Student: How can a nanobody grip a surface that mixes aromatic and aliphatic side chains, which favor burial, with charged groups that need water or a polar partner? The target is an antiterminator Q family protein from Cardiobacterium.

Target: MSDYLDIENLLLRYGRWVRSGDGRVGYPRCAAFAAAIPAVIPDDAVADMADSEGERVGRAMQALKSVNGEAHKALVVRFVYGVTDDTTAGRQFGMGSRGKVWRLRQQGYHWLSGYFCAAEIS

Starting nanobody: EVQLQASGGGLVQAGGSLRLSCAASGSISDFILTAWYRQSPGKERELVAKSFGRSIEYADSVKGRFTISNDAAKNTVDLQMNSLKPEDTAVYYCNADYYEYVGGRLIRYDVWGQGTQVTVSS

This is the structural model for those sequences.
Amino acid sequence: MSDYLDIENLLLRYGRWVRSGDGRVGYPRCAAFAAAIPAVIPDDAVADMADSEGERVGRAMQALKSVNGEAHKALVVRFVYGVTDDTTAGRQFGMGSRGKVWRLRQQGYHWLSGYFCAAEIS
Amino acid sequence: EVQLQASGGGLVQAGGSLRLSCAASGSISDFILTAWYRQSPGKERELVAKSFGRSIEYADSVKGRFTISNDAAKNTVDLQMNSLKPEDTAVYYCNADYYEYVGGRLIRYDVWGQGTQVTVSS
């Protein structure tokens, strides 16, 4: 069961949706660095996402990238690449300390919540 | 779509140094994986150096002598090659992965540059 205003759960579902794309639309599973950046989010534990919903979340993510690229990167690293250890994420992707990674992620959550709230009103 | 151009190859004596550069037509801040490969005549292309975020791997034969790095100011992915040996003679190729949003989904592009010849004389 997903709550559309539950941003963390939505992004888990979005990450699965992105990773479920085949060779034409997809995400590199980082096979070259599998030992260093494992896919730690089990796909069978996350509800499916319809393509229309995935496209809507993707537009929100793309908009976030244009206004706060660091927060966008923190979300992609966590939910699309599956790097859930903030120390590792900060080191591997140049986002600084684990605390900074956490703050960037919170900025992303806040922005997306506002984005989806505005879309619901309109 | 991003295009890569490798340069900096040439003829150098053993023990010398060369710096290869892989210029990108798009922003390298969007790259998620960068790599240098090399191919000697009659052999398969082999990995030389690989970077995913700040995680870096080198082939055993080049560890301590070669350094991969990004130069955001020049928008290049560089390979510094020191203490060169005749067995380093090869055509060197740069490779990168980056994402672009299409229909809300991150699409992976796996792009390659033209090779640059490195020849190390004894």

Tutor: It has to match both chemistries. Every structure and binding effect here is predicted, not measured. Numbering runs sequentially along each chain, without an antibody scheme. Initially, the binder's CDR1 and CDR2 loops gather around target Phe33, while CDR3 reaches target Trp17, His72 and Tyr81.

Student: Should Tyr99Leu, Gly104Trp and Leu106Val together be avoided?

Tutor: Yes, predicted binding drops sharply. The original CDR3 residues rest against target Tyr81, Val76 and Val80, and binder Gly104's backbone hydrogen-bonds to target Tyr14. The variant has no reliable pose to show which loss matters.

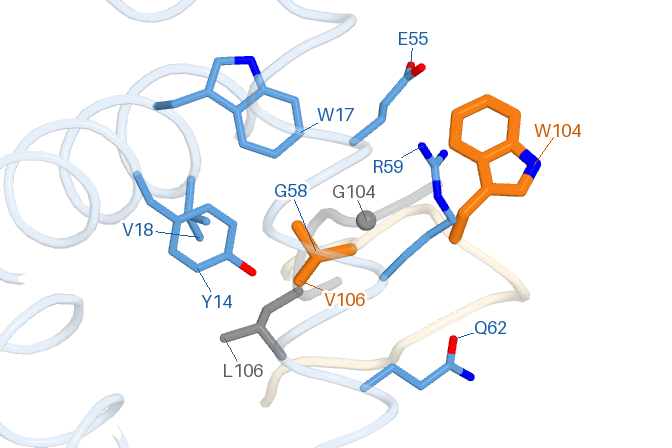
Leu106Val and Gly104Trp near target Tyr14, Val18 and Glu55, with old side chains gray, new ones orange and target residues blue. These views use one predicted model apiece and draw its polar contacts as dashes; the text goes by what most predictions agree on, which may be fewer bonds.

Student: Does Leu33Tyr with Gly104Ile give the target a stronger partner?

Tutor: No, a roughly equivalent one is predicted, so neither stays. CDR1 position 33 loses target Phe33, while Ile104 trades the bond to target Tyr14 for packing against target Glu55 and Arg59. The pose shifts, and gains may offset losses.

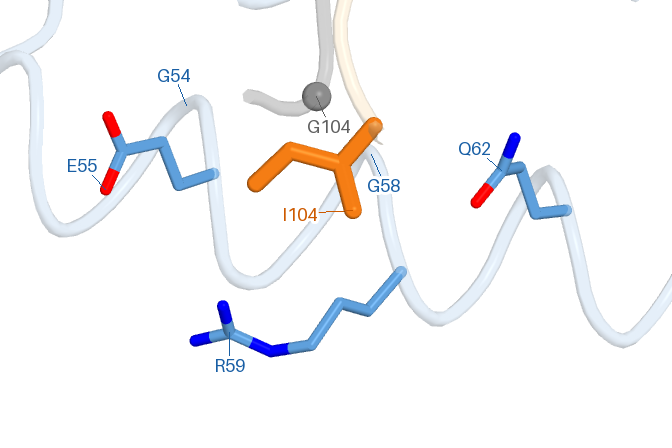
Gly104Ile beside target Glu55 and Arg59.

Student: Could Phe52Ile with Tyr99Glu weaken the interaction?

Tutor: Unlikely; the pair is predicted to strengthen it, giving the best design so far. In CDR2, Ile52 preserves the hydrophobic contact with target Phe33 and Phe93. Binder Glu99 still lies against target Tyr81 and adds a hydrogen bond, as carboxylates readily do with hydroxyls. That may explain the gain, though neither substitution appears alone.

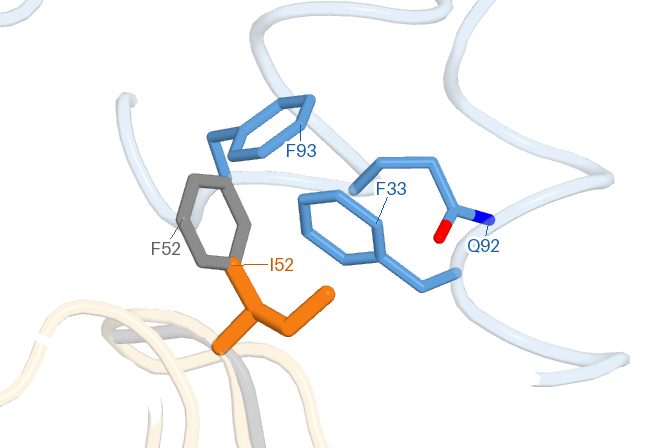
Phe52Ile near target Phe33 and Phe93, with the old binder overlaid on the new pose.

Student: Should adding Lys50Ser, Ser55Glu and Gly103Asn be avoided?

Tutor: Not necessarily; they are predicted to be neutral, and are not kept. In CDR2, position 50 loses only marginal contacts, and Glu55 exchanges a hydrogen bond to target Arg91's backbone for packing against target Gln92. Binder position 103 still just grazes the target.

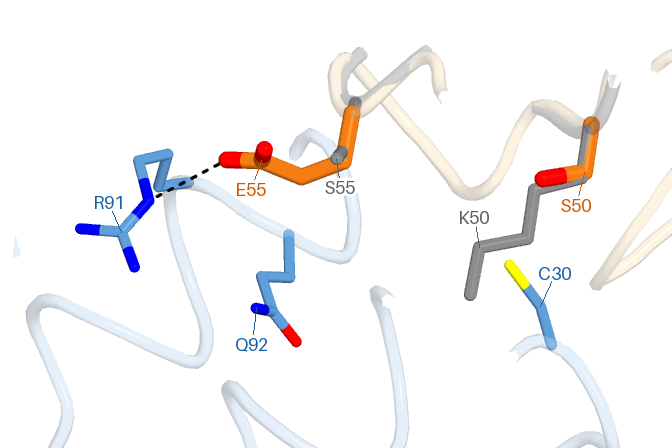
Ser55Glu and Lys50Ser near target Cys30, Arg91 and Gln92, with the old binder overlaid on the new pose.

Student: Do Glu99Leu, Tyr101Gly and Gly104Gln make a stronger partner than the best design so far?

Tutor: No, a far weaker one is predicted, with no dependable pose. Binder Tyr101 lies against target Met61, Gln62 and His72, hydrogen-bonding to the histidine. Glycine cannot supply that, nor can leucine's side chain hydrogen-bond to target Tyr81, so several losses probably combine.

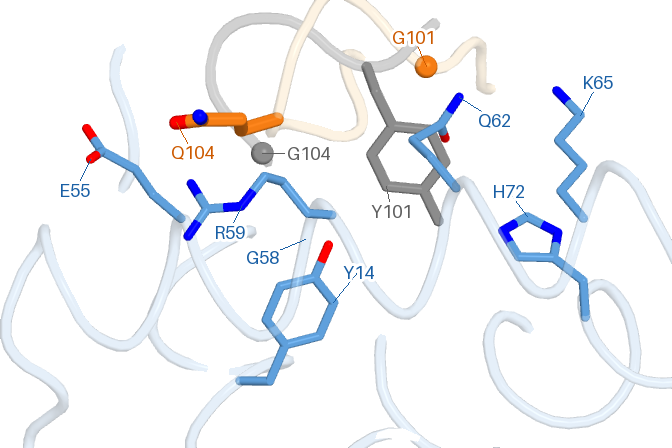
Gly104Gln and Tyr101Gly near target Tyr14, Gln62 and His72.

Student: Could Leu33Ile, Ile52Val and Leu106Trp weaken the interaction?

Tutor: Yes, they are predicted to weaken it greatly. The replaced residues meet target Phe33, Phe93 and Val76. All three replacements are hydrophobic too, suggesting that shape matters, but no trustworthy pose identifies a culprit.

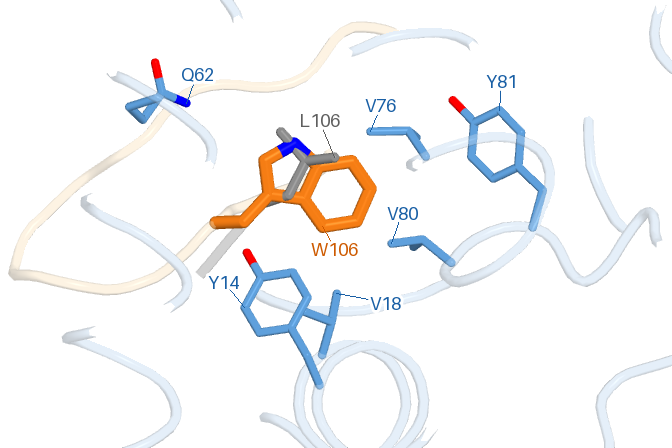
Leu106Trp near target Val18, Val76 and Val80.

Student: Should Tyr101Ile with Arg108Pro be avoided?

Tutor: Yes, computed binding falls steeply, leaving the pose uncertain. Isoleucine cannot reproduce the hydrogen bond to target His72. Proline removes the long side chain lying along target Tyr27 and Pro28, and may also distort CDR3.

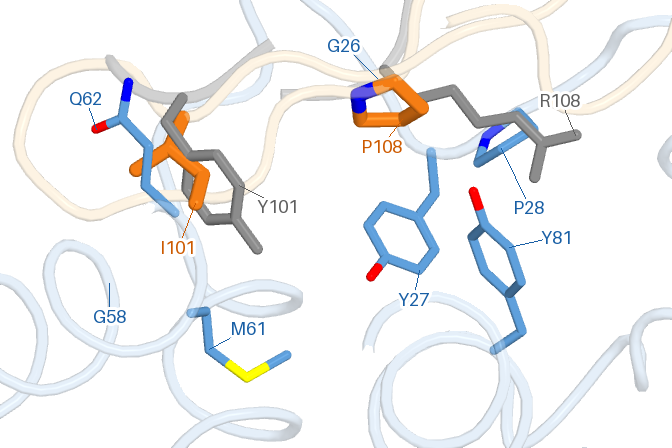
Tyr101Ile and Arg108Pro near target Tyr27, Pro28, Met61 and Gln62.

Student: Does the target get a stronger partner from Glu99Gly with Asp110Arg?

Tutor: No, a weaker one is expected. Gly99 gives up the packing and hydrogen bond with target Tyr81, while Arg110, at a previously unengaged CDR3 position, only brushes target Cys30. Binder Ile32 now meets target Tyr81, apparently without compensating.

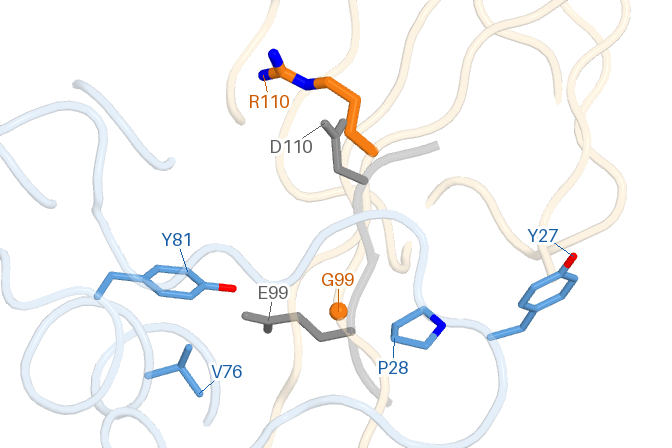
Glu99Gly and Asp110Arg near target Tyr27 and Tyr81.

Student: Could Arg105Glu with Asp110Tyr weaken the interaction?

Tutor: Yes, a large loss is predicted, with no settled pose. In CDR3, Arg105 lies against target Trp17, Val18 and Gly21, hydrogen-bonds to that tryptophan's backbone and forms a salt bridge with target Asp51. Glutamate would plausibly repel the aspartate, though Asp110Tyr may contribute.

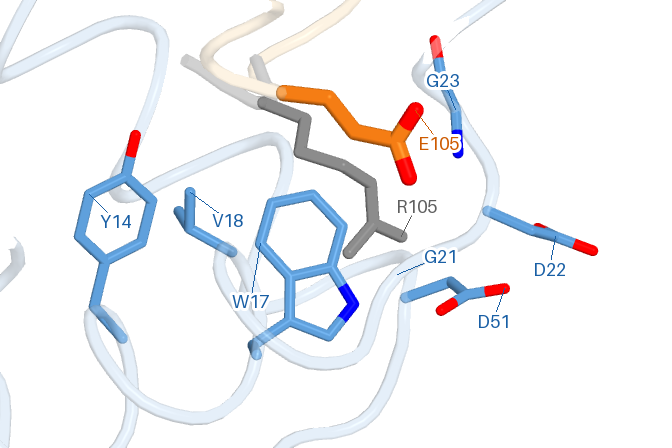
Arg105Glu near target Trp17 and Asp51.

Student: Should Gly104Tyr with Arg108Ile be avoided?

Tutor: Yes, modelled binding drops. Tyr104 swaps the bond to target Tyr14 for contact with target Glu55, Gly58 and Arg59. Ile108 keeps its neighbors and adds target Tyr81. However, binder Glu99 and Arg105 both lose packing, so the new contacts may come at the expense of better ones.

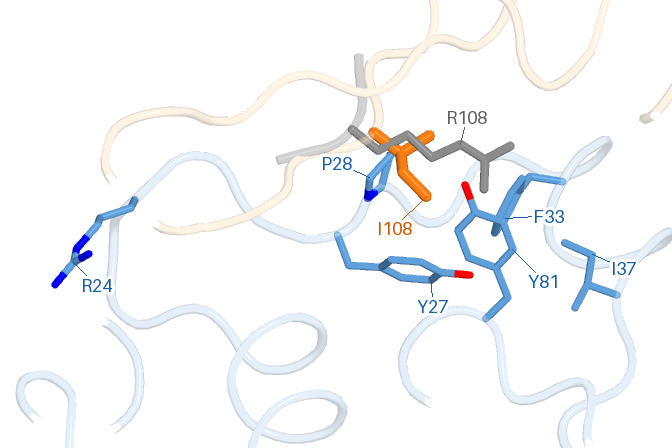
Arg108Ile near target Tyr27, Pro28 and Tyr81.

Student: Would Arg54Phe, Tyr101Phe and Gly103Asp make a stronger partner?

Tutor: No, a much weaker one is predicted, in a shifted pose. In CDR2, Phe54 removes a charge close to target Lys100 and gains contacts with target Gln92, Phe93 and Gly94. But binder Phe101, despite keeping its packing, cannot hydrogen-bond to target His72, and Asp103 brings negative charge near target Glu55. Either could outweigh the gain.

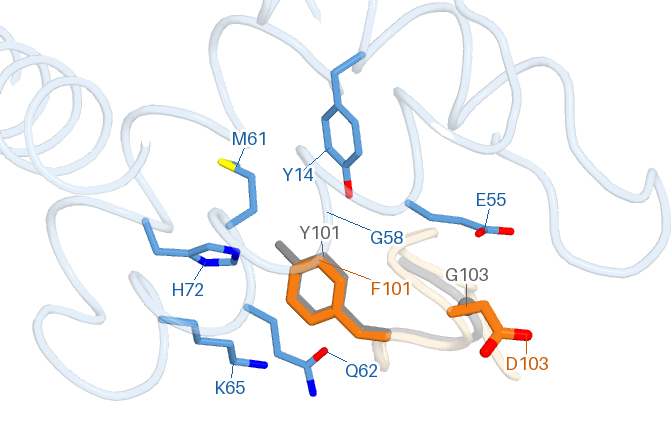
Tyr101Phe and Gly103Asp near target Glu55, Gln62 and His72.

Student: Could Ile32Val with Asp110Glu weaken the interaction?

Tutor: Unlikely; stronger binding is predicted, and this becomes the best design so far. In CDR1, Ile32 only skims target Tyr81, whereas the smaller valine settles against both it and target Phe33. Binder position 110 has no lasting contact before or after, so contacts cannot explain any part it plays.

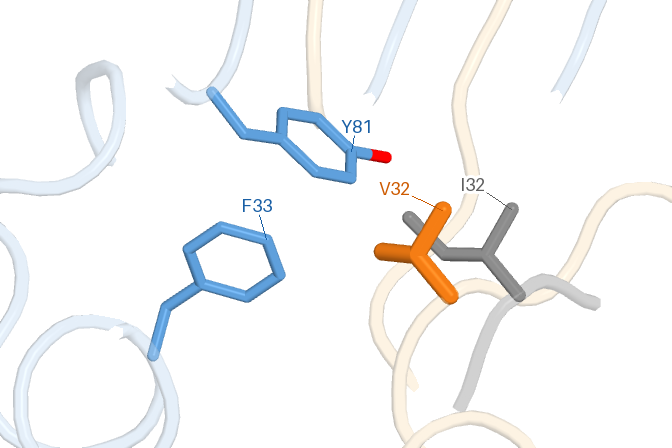
Ile32Val beside target Phe33 and Tyr81.

Student: Should Tyr101Ser with Ile107Arg be avoided?

Tutor: Yes, predicted binding declines. Serine retains target Gln62 but loses Met61 and His72, suggesting that a hydroxyl needs the ring's reach here. Binder position 107 stays peripheral with either side chain.

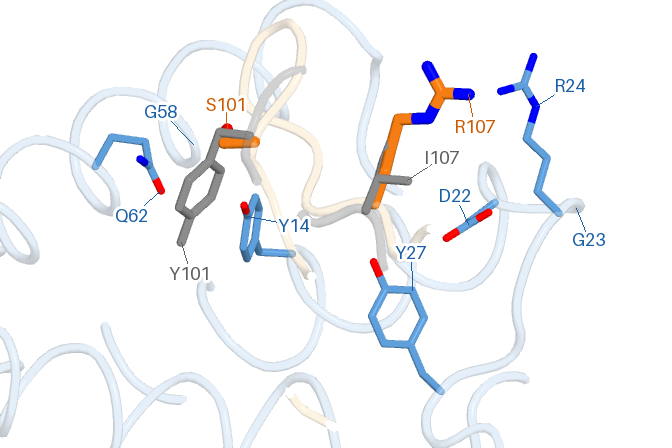
Tyr101Ser and Ile107Arg near target Asp22, Tyr27 and Gln62.

Student: Do Ile56Pro, Asp97Leu and Ile107Thr give the target a stronger partner?

Tutor: Yes, a stronger one is predicted, and all three carry forward. In CDR3, Asp97 hardly reaches target Phe33, while leucine nestles against it and target Cys30, plausibly suiting that nonpolar patch better than a charge. Thr107 engages target Val25, and binder Lys50 gains a hydrogen bond to target Ala32's backbone. CDR2 position 56 makes no stable contact either way.

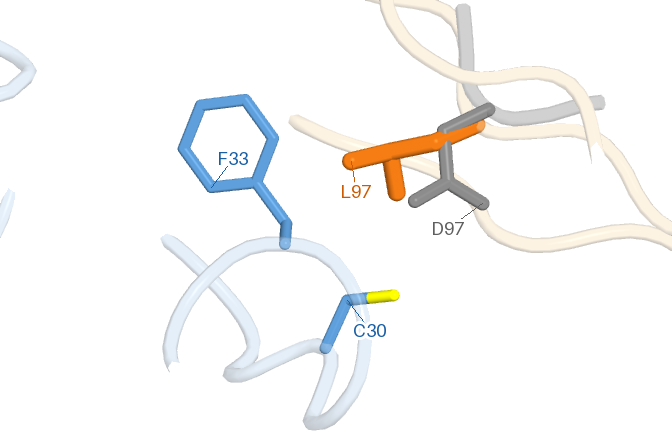
Asp97Leu beside target Cys30 and Phe33.

Student: Could Ile52Val with Tyr101Asn weaken the interaction?

Tutor: Yes, severe weakening is expected. Both side chains shrink, possibly falling short of target Phe33 and Phe93 on one side and Met61 and His72 on the other. There is no reliable pose to confirm that.

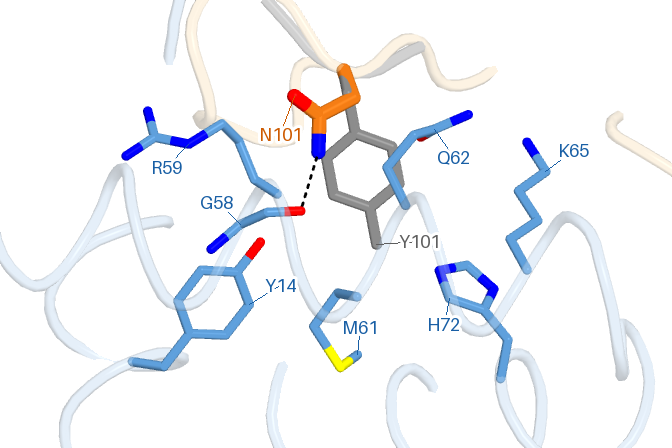
Tyr101Asn near target Met61, Gln62 and His72.

Student: Should Ile52Asn with Arg105Tyr be avoided?

Tutor: Yes, predicted binding plunges, and no clear pose emerges. Asparagine would put a polar amide against the target's two phenylalanines, and tyrosine cannot form the salt bridge with target Asp51. Both are plausible costs.

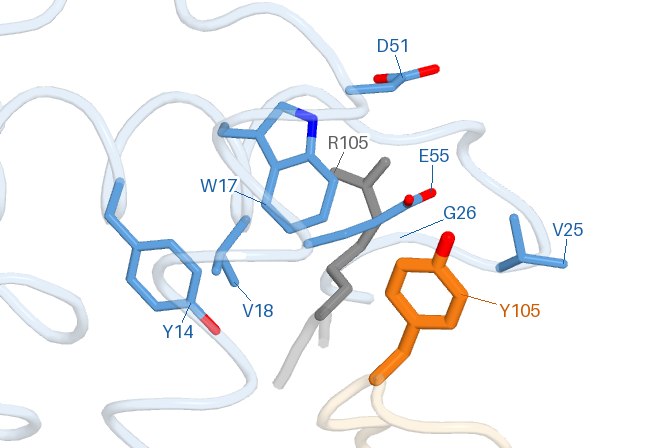
Arg105Tyr near target Trp17 and Asp51, with the variant overlaid on the earlier design's pose.

Student: Which design is best overall?

Tutor: The one carrying Ile32Val, Phe52Ile, Ile56Pro, Asp97Leu, Tyr99Glu, Ile107Thr and Asp110Glu. It is predicted to bind far better than the start, with a confidently modelled interface.

Its sequence: EVQLQASGGGLVQAGGSLRLSCAASGSISDFVLTAWYRQSPGKERELVAKSIGRSPEYADSVKGRFTISNDAAKNTVDLQMNSLKPEDTAVYYCNALYEEYVGGRLTRYEVWGQGTQVTVSS

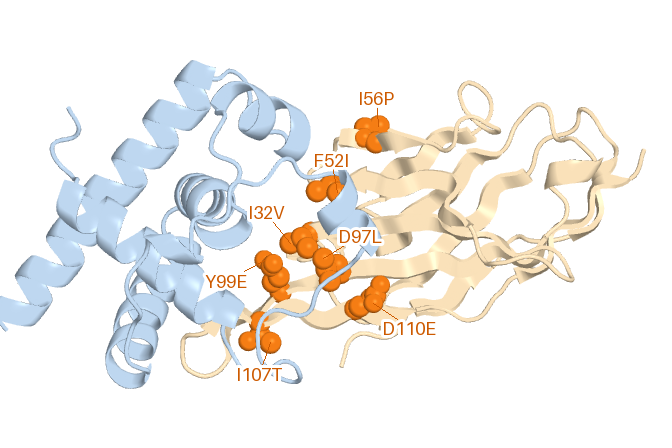
The final complex, with the target pale blue, the binder pale orange and side chains differing from the start as orange spheres.

Student: What does this target want from a binder?

Tutor: The substitutions come in groups, so individual preferences are inferred. The predictions favor aliphatic side chains around target Phe33, supplied by binder Leu33, Ile52 and Leu97. They also favor CDR3 residues that combine packing with polar bonds: Glu99 for target Tyr27 and Tyr81, Tyr101 for target His72, Arg105 for target Trp17 and Asp51, and Arg108 for target Tyr27 and Pro28. Glycine at binder position 104 preserves the backbone bond to target Tyr14; isoleucine is tolerated in one combination, but no design with a larger residue there improves.

The predictions disfavor every design that replaces binder Tyr101, Arg105, Leu106 or Arg108, removes Glu99, or turns Ile52 into valine or asparagine. They favor keeping that CDR3 network intact while refining the nonpolar fit around target Phe33.